Mutating a minibinder against a lysozyme inhibitor domain protein

The target was a C-type lysozyme inhibitor domain-containing protein from Sphingomonadaceae, and the sequence used may represent only one domain of it. The binder was a helical minibinder of 86 residues. All structures and binding effects described here came from computation, not from measurement.

Target sequence: MTQGHSPQDDQAAALANAAPVELPPSVKSSKKYRCKDSSIVSVDFLSDDLSATVTPAGGSPTPLKAAAAGGPFVAEGFAVSGAGTSINITLPGKGAQACKA

Starting design: SDEMARILYYVTEWAIYAVEKRGIEVDAAETRKAMYELFGGKDELSEEEVAMAFYKFFKERGKKVPYAVFRQVARRVFEEFRRLRQ

Here is the predicted structure of the unmutated complex.
Amino acid sequence: MTQGHSPQDDQAAALANAAPVELPPSVKSSKKYRCKDSSIVSVDFLSDDLSATVTPAGGSPTPLKAAAAGGPFVAEGFAVSGAGTSINITLPGKGAQACKA
Amino acid sequence: SDEMARILYYVTEWAIYAVEKRGIEVDAAETRKAMYELFGGKDELSEEEVAMAFYKFFKERGKKVPYAVFRQVARRVFEEFRRLRQ
Repeated sequence: MTQGHSPQDDQAAALANAAPVELPPSVKSSKKYRCKDSSIVSVDFLSDDLSATVTPAGGSPTPLKAAAAGGPFVAEGFAVSGAGTSINITLPGKGAQACKA
Repeated sequence: SDEMARILYYVTEWAIYAVEKRGIEVDAAETRKAMYELFGGKDELSEEEVAMAFYKFFKERGKKVPYAVFRQVARRVFEEFRRLRQ
């Protein structure tokens, strides 16, 4: 068998004709909050209203889940309650803090 | 916040999701570690480089996933962040 093409070239043609890939919920809104301890935390609220992603400034993103639409969103050591300009955020090693966008 | 770190996170999680939806088993922890080692801390990320990295990563592990899957994942994440900037 002869090999004449790079994987990228062969796959590029397939991309032009491929069915769309199923993907997770998109980011509905993203807000940057300043917490009581002056730290900055970004929260992405996903379009399913059951998921959020928390990213402390300079830190790694963490996925959070809610049992009901609109929260609260939780993961081990993390919590976000609220979704507006004033919310409460819990990060590992810290208690819950009031945070404002 | 570091937009490139968030982009790397979403493209990795969406790639894992897309591969699993094709009925292919994924070691998510290994995948996350590999992508962080390749791209963590970079100031810029390329759609094509990221997509190729996923393609090679899964191919090396005997997982047959078309490159087009990873290009669609990467494109969608990069488009999302361009939209969110506005």

The starting design met the target mainly through helices 1 and 4. On helix 1, Arg6, Tyr9 and Tyr10 faced the target strands bearing Ser30, Asp44, Thr53 and Thr55. Further along, Trp14, Tyr17 and Lys21 lay against a target loop, between Glu22 and Ser26. Helix 4 followed the target from Leu15 to Val27, using side chains that included Val69, Gln72, Arg76, Glu80 and Leu84.

Each trial introduced one or two mutations into the parent sequence, meaning the best design so far, and was judged against it. The starting design was the first parent.

Trial 1. Y9L replaced a helix 1 tyrosine that rested against target Thr53 and Pro61. The mutation was predicted to destabilize the complex severely and was dropped. No reliable binding pose emerged, so leucine's contacts could not be read. Aromatic rings stack well against proline, and a branched aliphatic side chain may have been a poor substitute for that flat face.

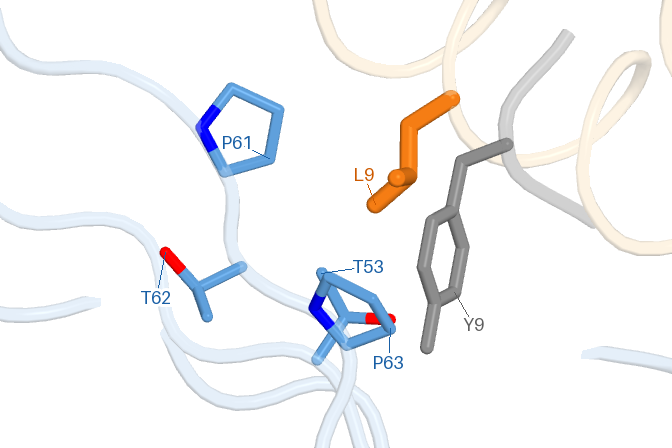
Y9L near target Thr53, Pro61 and Pro63, with the old side chain in gray, the new one in orange and target residues in blue. These views use one predicted model apiece and draw its polar contacts as dashes; the description keeps to bonds found in a majority of the models.

Trial 2. R6M/Y17Q changed both ends of helix 1. Arg6 had formed a salt bridge with target Asp44, hydrogen-bonded to Ser30 and touched Thr55, while Tyr17 had covered target Glu22, Leu23 and Pro24. The pair ranked far worse, and the binder could not be placed with confidence. Methionine cannot form a salt bridge and glutamine lacks a ring, so either loss could have been responsible.

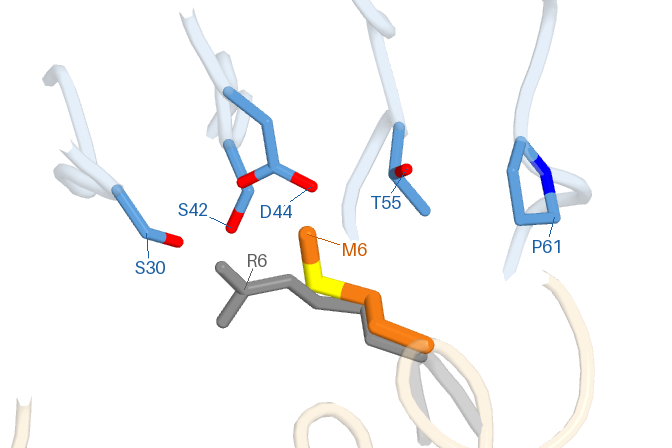
R6M with target Ser30, Ser42, Asp44, Thr55 and Pro61.

Trial 3. V69I added a methyl group to a helix 4 valine that touched target Val21. This was expected to hurt binding. Ile69 held no lasting contact with the target, binder Arg71 left target Leu15, and binder Gln72 lost its hydrogen bonds to the backbone of target Ala19 and Val21. The extra bulk may have nudged this part of the helix out of register.

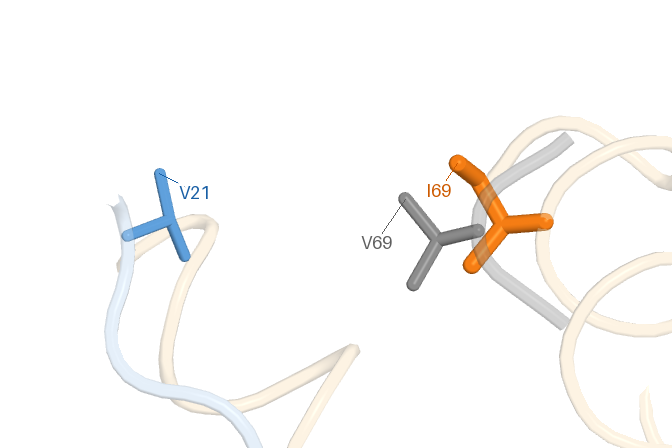
V69I beside target Val21.

Trial 4. L84I exchanged the leucine near the end of helix 4, which lay against target Val27, for its isomer. The design ranked worse. Ile84 still reached Val27, so the contacts did not explain the decline. Isoleucine branches closer to the backbone and is somewhat less suited to helices, which may have mattered.

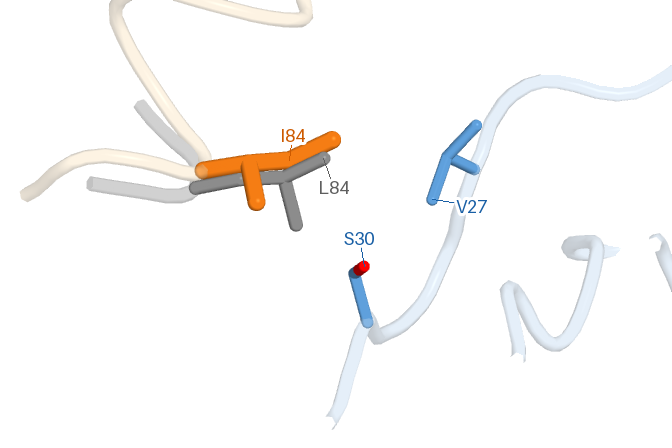
L84I with target Val27 and Ser30.

Trial 5. L84E put an acidic side chain in place of the same leucine beside target Val27. It was predicted to be highly damaging, and no dependable arrangement of the complex was found. A carboxylate is costly to strip of water and offers little to a valine, so the position probably needed a nonpolar group of suitable shape.

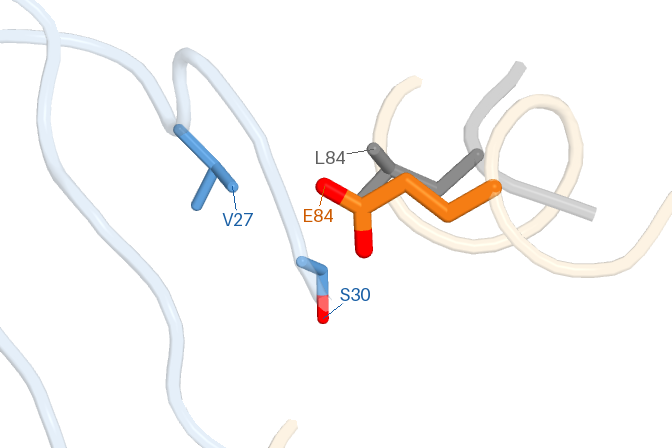
L84E with target Val27 and Ser30.

Trial 6. W14L shrank the helix 1 tryptophan that spanned target Leu23, Pro24 and Ser26. The mutation was predicted to destabilize the complex. Leu14 touched only Pro24. Binder Tyr17 and Arg76 gained hydrogen bonds to the target backbone at Glu22 and Pro24, respectively, but binder Val69 lost target Val21 and Gln72 lost its backbone hydrogen bonds. The loop seemed to have settled less favorably around leucine.

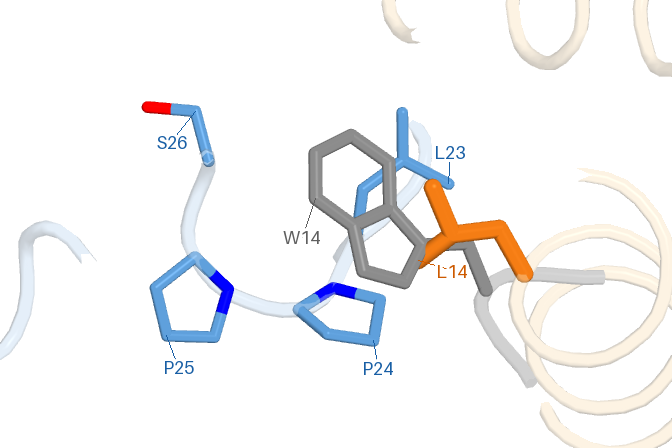
W14L with target Leu23, Pro24, Pro25 and Ser26.

Trial 7. R83K/L84W altered neighbors on helix 4, where Arg83 only grazed target Val27 and Leu84 sat against it. Together they ranked far worse, leaving the binder's position uncertain. Tryptophan may have been too large for a site already sensitive to shape, although the lysine's contribution could not be separated.

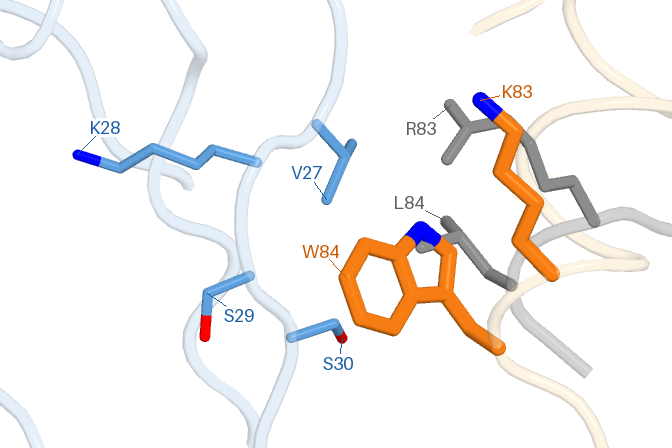
R83K/L84W with target Val27, Lys28, Ser29 and Ser30.

Trial 8. Y9H offered a smaller ring to target Thr53 and Pro61, the partners of Tyr9. It was expected to hurt binding badly, and the prediction gave no trustworthy pose. Histidine is flat but more polar than tyrosine. Taken with Y9L, this suggested a need for a ring with a broad nonpolar face.

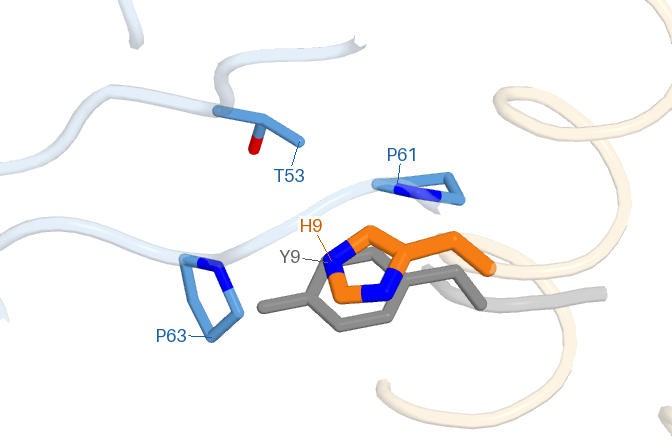
Y9H with target Thr53, Pro61 and Pro63.

Trial 9. Y10F removed the hydroxyl from a helix 1 tyrosine that touched target Val27, Asp44 and Thr53 and hydrogen-bonded to the last two. The change was predicted to be damaging. Phe10 kept those neighbors and also reached target Leu46, but both hydrogen bonds were gone. The added nonpolar contact apparently did not make up for leaving the aspartate and threonine without their partner.

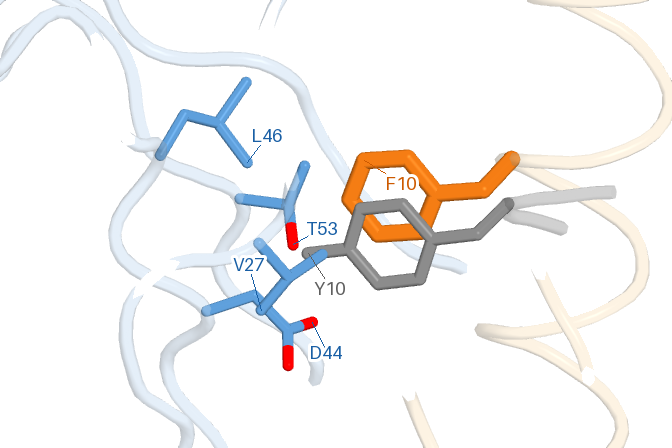
Y10F with target Val27, Asp44, Leu46 and Thr53.

Trial 10. R6D/K21Q removed two positive charges from helix 1. Arg6 had engaged target Ser30, Asp44 and Thr55, and Lys21 had leaned on target Glu22. The design ranked far worse and yielded no credible docked structure. Aspartate facing target Asp44 would turn attraction into repulsion, a plausible cause, though K21Q might also have contributed.

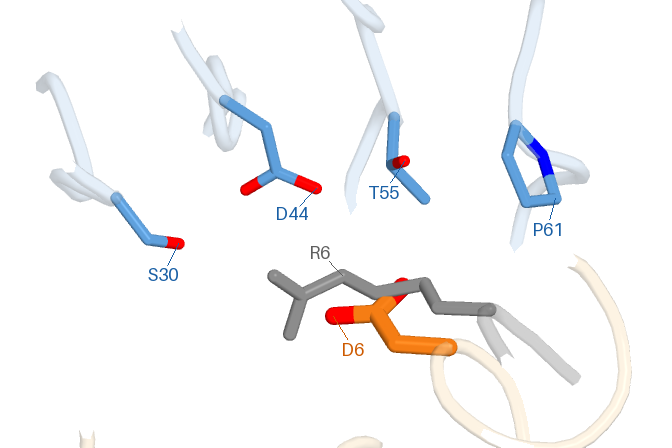
R6D with target Ser30, Asp44, Thr55 and Pro61.

Trial 11. F54L changed a helix 3 phenylalanine that had no sustained contact with the target. The mutation was predicted to stabilize the complex, and this design became the parent sequence. Leu54 also stayed clear of the target, so direct contacts offered no explanation. A smaller side chain may have let the binder's own helices fit together differently.

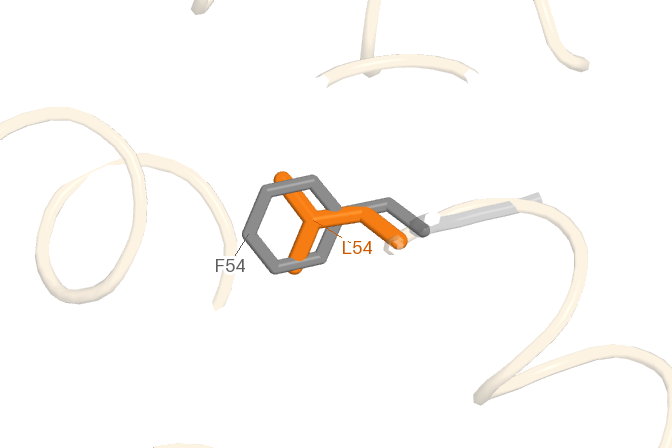
F54L, with no target residue near enough to be drawn.

Trial 12. A18N enlarged a helix 1 alanine that lightly brushed target Val21 and Glu22. It was predicted to destabilize the complex greatly. Asn18 pressed against both residues and hydrogen-bonded to the Glu22 backbone, and binder Tyr17 also gained a hydrogen bond to Glu22. However, Tyr17 lost target Leu23 and Pro24, and binder Trp14 lost target Ser26. The new polar contacts seemed to come at the expense of a more valuable fit along the loop.

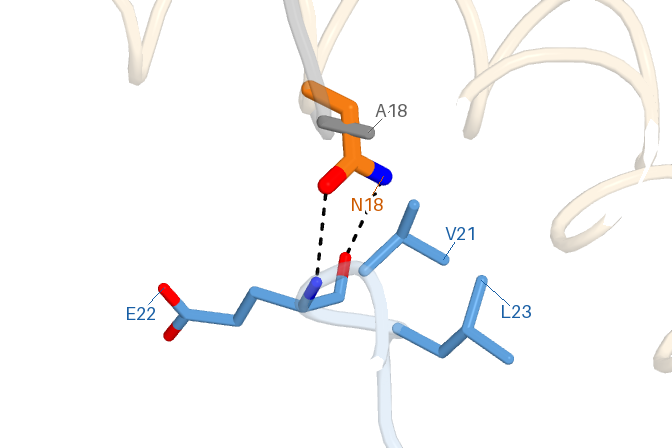
A18N with target Val21, Glu22 and Leu23.

Trial 13. L38R/V50L changed residues in helices 2 and 3, neither of which held a contact with the target. The pair was predicted to be advantageous and joined F54L in the parent sequence. Neither new side chain engaged the target. An indirect effect on the binder's fold was possible, but neither mutation could be credited alone.

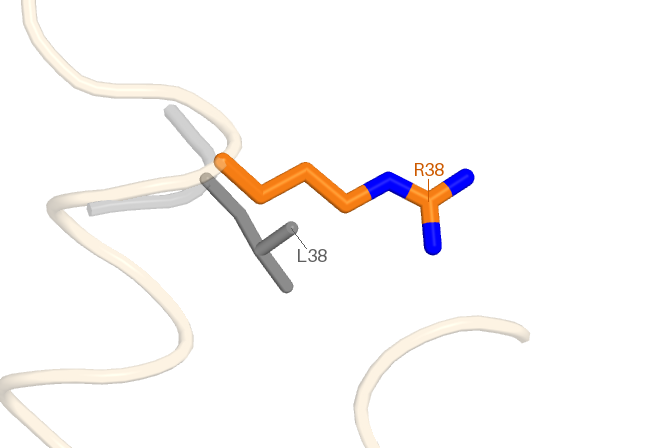
L38R, with no target residue close enough to appear.

Trial 14. Q72R replaced the helix 4 glutamine that touched target Val21 and hydrogen-bonded to the backbone of Ala19 and Val21. It ranked worse than the parent. Arg72 bonded to the backbone of target Ala18 and Ala19 and touched Ala18 and Val21, while binder Val69 lost its hold on Val21. The longer side chain probably shifted the loop into a poorer fit.

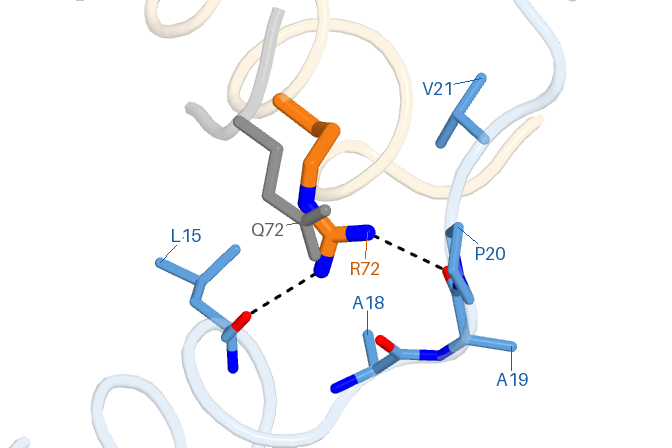
Q72R with target Leu15, Ala18, Ala19, Pro20 and Val21.

Trial 15. R6K/Y9V changed the arginine that met target Ser30, Asp44 and Thr55, and the tyrosine that now covered target Thr53, Pro61 and Pro63. The combination was expected to hurt binding considerably. Lys6 kept the Asp44 salt bridge but traded Ser30 and Thr55 for Ser42 and Pro61, and Val9 touched the prolines but not Thr53. Binder Asp2 also lost target Ala57 and Gly58. Helix 1 appeared to have slid despite retaining its charge, and either mutation could have caused this.

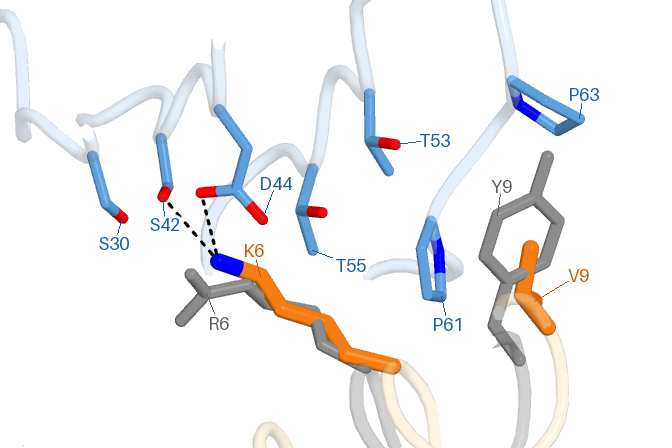
R6K/Y9V with target Ser30, Asp44, Thr53, Thr55, Pro61 and Pro63.

Trial 16. W14N put a small polar side chain in place of the tryptophan lying across target Leu23, Pro24 and Ser26. It was predicted to stabilize the complex and was carried into the parent sequence. Asn14 touched only Pro24, but binder Arg6, Tyr10 and Glu80 gained contacts with target Ser42, Leu46 and Ser26, respectively, while binder Gln72 lost its bond to target Ala19. A compact amide may have let neighboring residues seat better. Shrinkage alone was an unlikely explanation, since leucine had ranked worse here, albeit in an earlier parent.

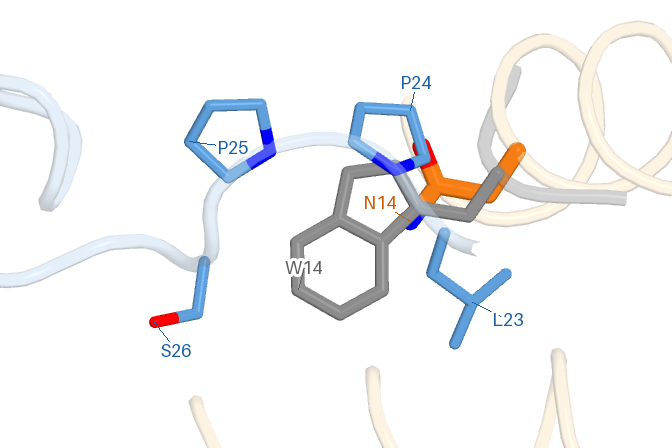
W14N with target Leu23, Pro24, Pro25 and Ser26.

Trial 17. Y9F took the hydroxyl off the tyrosine resting on target Thr53, Pro61 and Pro63. It was predicted to be tolerated, ranking about level with the parent, which was retained. Phe9 preserved the same contacts. This position therefore seemed to depend on the six-membered ring, whereas position 10 also used its hydroxyl.

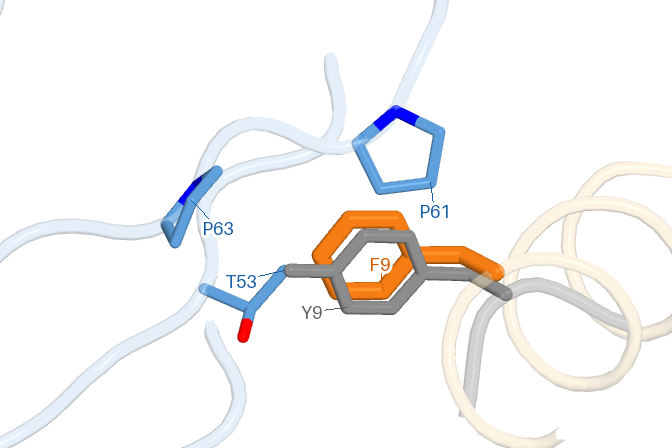
Y9F with target Thr53, Pro61 and Pro63.

Trial 18. V73F enlarged a helix 4 valine that only skimmed target Val21 and Leu23. The design ranked worse. Phe73 lay against Val21, Leu23 and Pro24, but binder Arg6, Lys21 and Val69 lost target Ser42, Glu22 and Val21, respectively. The ring probably acted as a wedge, gaining local contact while loosening the interface elsewhere.

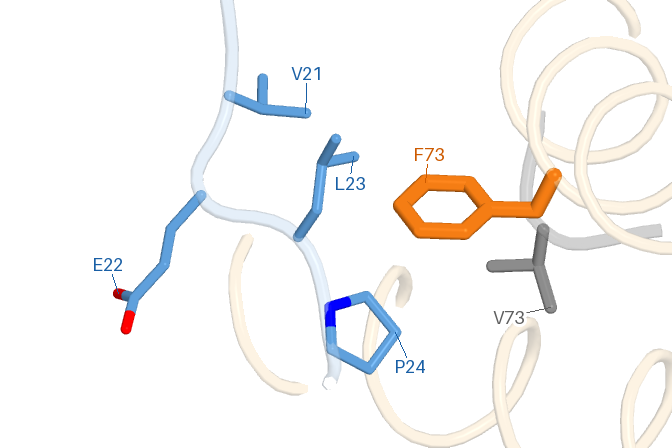
V73F with target Val21, Glu22, Leu23 and Pro24.

Trial 19. N14R placed a long, charged side chain where asparagine touched target Pro24. The mutation was predicted to be damaging and was not kept. Arg14 retained Pro24 and hydrogen-bonded to the backbone of target Pro25, while binder Ala68 gained target Leu15 and binder Glu80 bonded to the target's Val27 backbone. These additions did not explain the decline, though arginine's length or charge may have suited the loop less well than a short neutral amide.

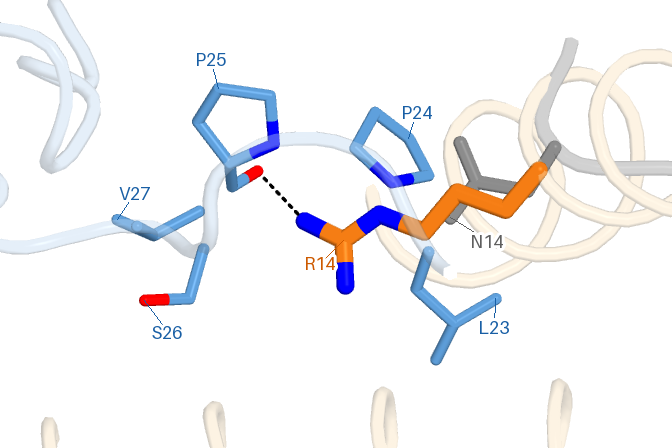
N14R with target Leu23, Pro24, Pro25, Ser26 and Val27.

The best design came from trial 16 and carried W14N/L38R/V50L/F54L. It ranked far better than the starting design, and its interface was predicted with confidence.

Final design: SDEMARILYYVTENAIYAVEKRGIEVDAAETRKAMYERFGGKDELSEEELAMALYKFFKERGKKVPYAVFRQVARRVFEEFRRLRQ

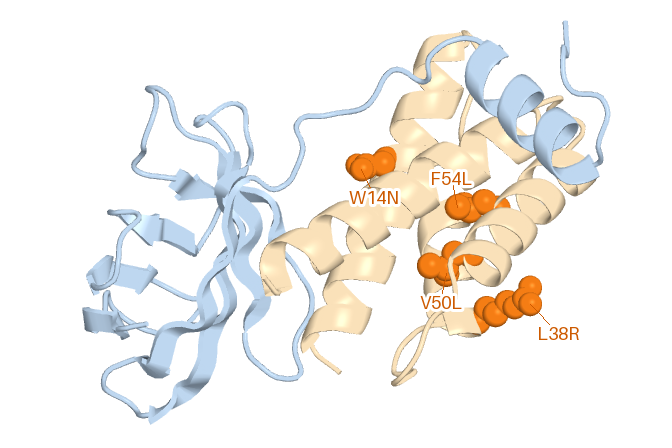
The final complex, with the target in pale blue, the binder in pale orange and side chains that differ from the start as orange spheres.

Against the target's strands, the predictions favored a binder with tyrosine at position 10, hydrogen-bonding to target Asp44 and Thr53. At position 9 they favored tyrosine or phenylalanine over target Thr53, Pro61 and Pro63, and disfavored leucine and histidine. Every design lacking binder Arg6, the salt-bridge partner of target Asp44, ranked far worse, although that residue was never mutated alone.

Along the target loop from Val21 to Val27, the predictions favored modest side chains in the binder: asparagine at 14, alanine at 18, valine at 69 and 73, glutamine at 72 and leucine at 84. Binder Tyr17, Lys21, Arg76 and Glu80 also lined this loop, but their individual importance was not tested. The changes to avoid were added bulk against the loop, an acid beside target Val27, and new hydrogen bonds that displaced existing packing. The predictions also favored changes in helices 2 and 3, so positions away from the target deserved attention too.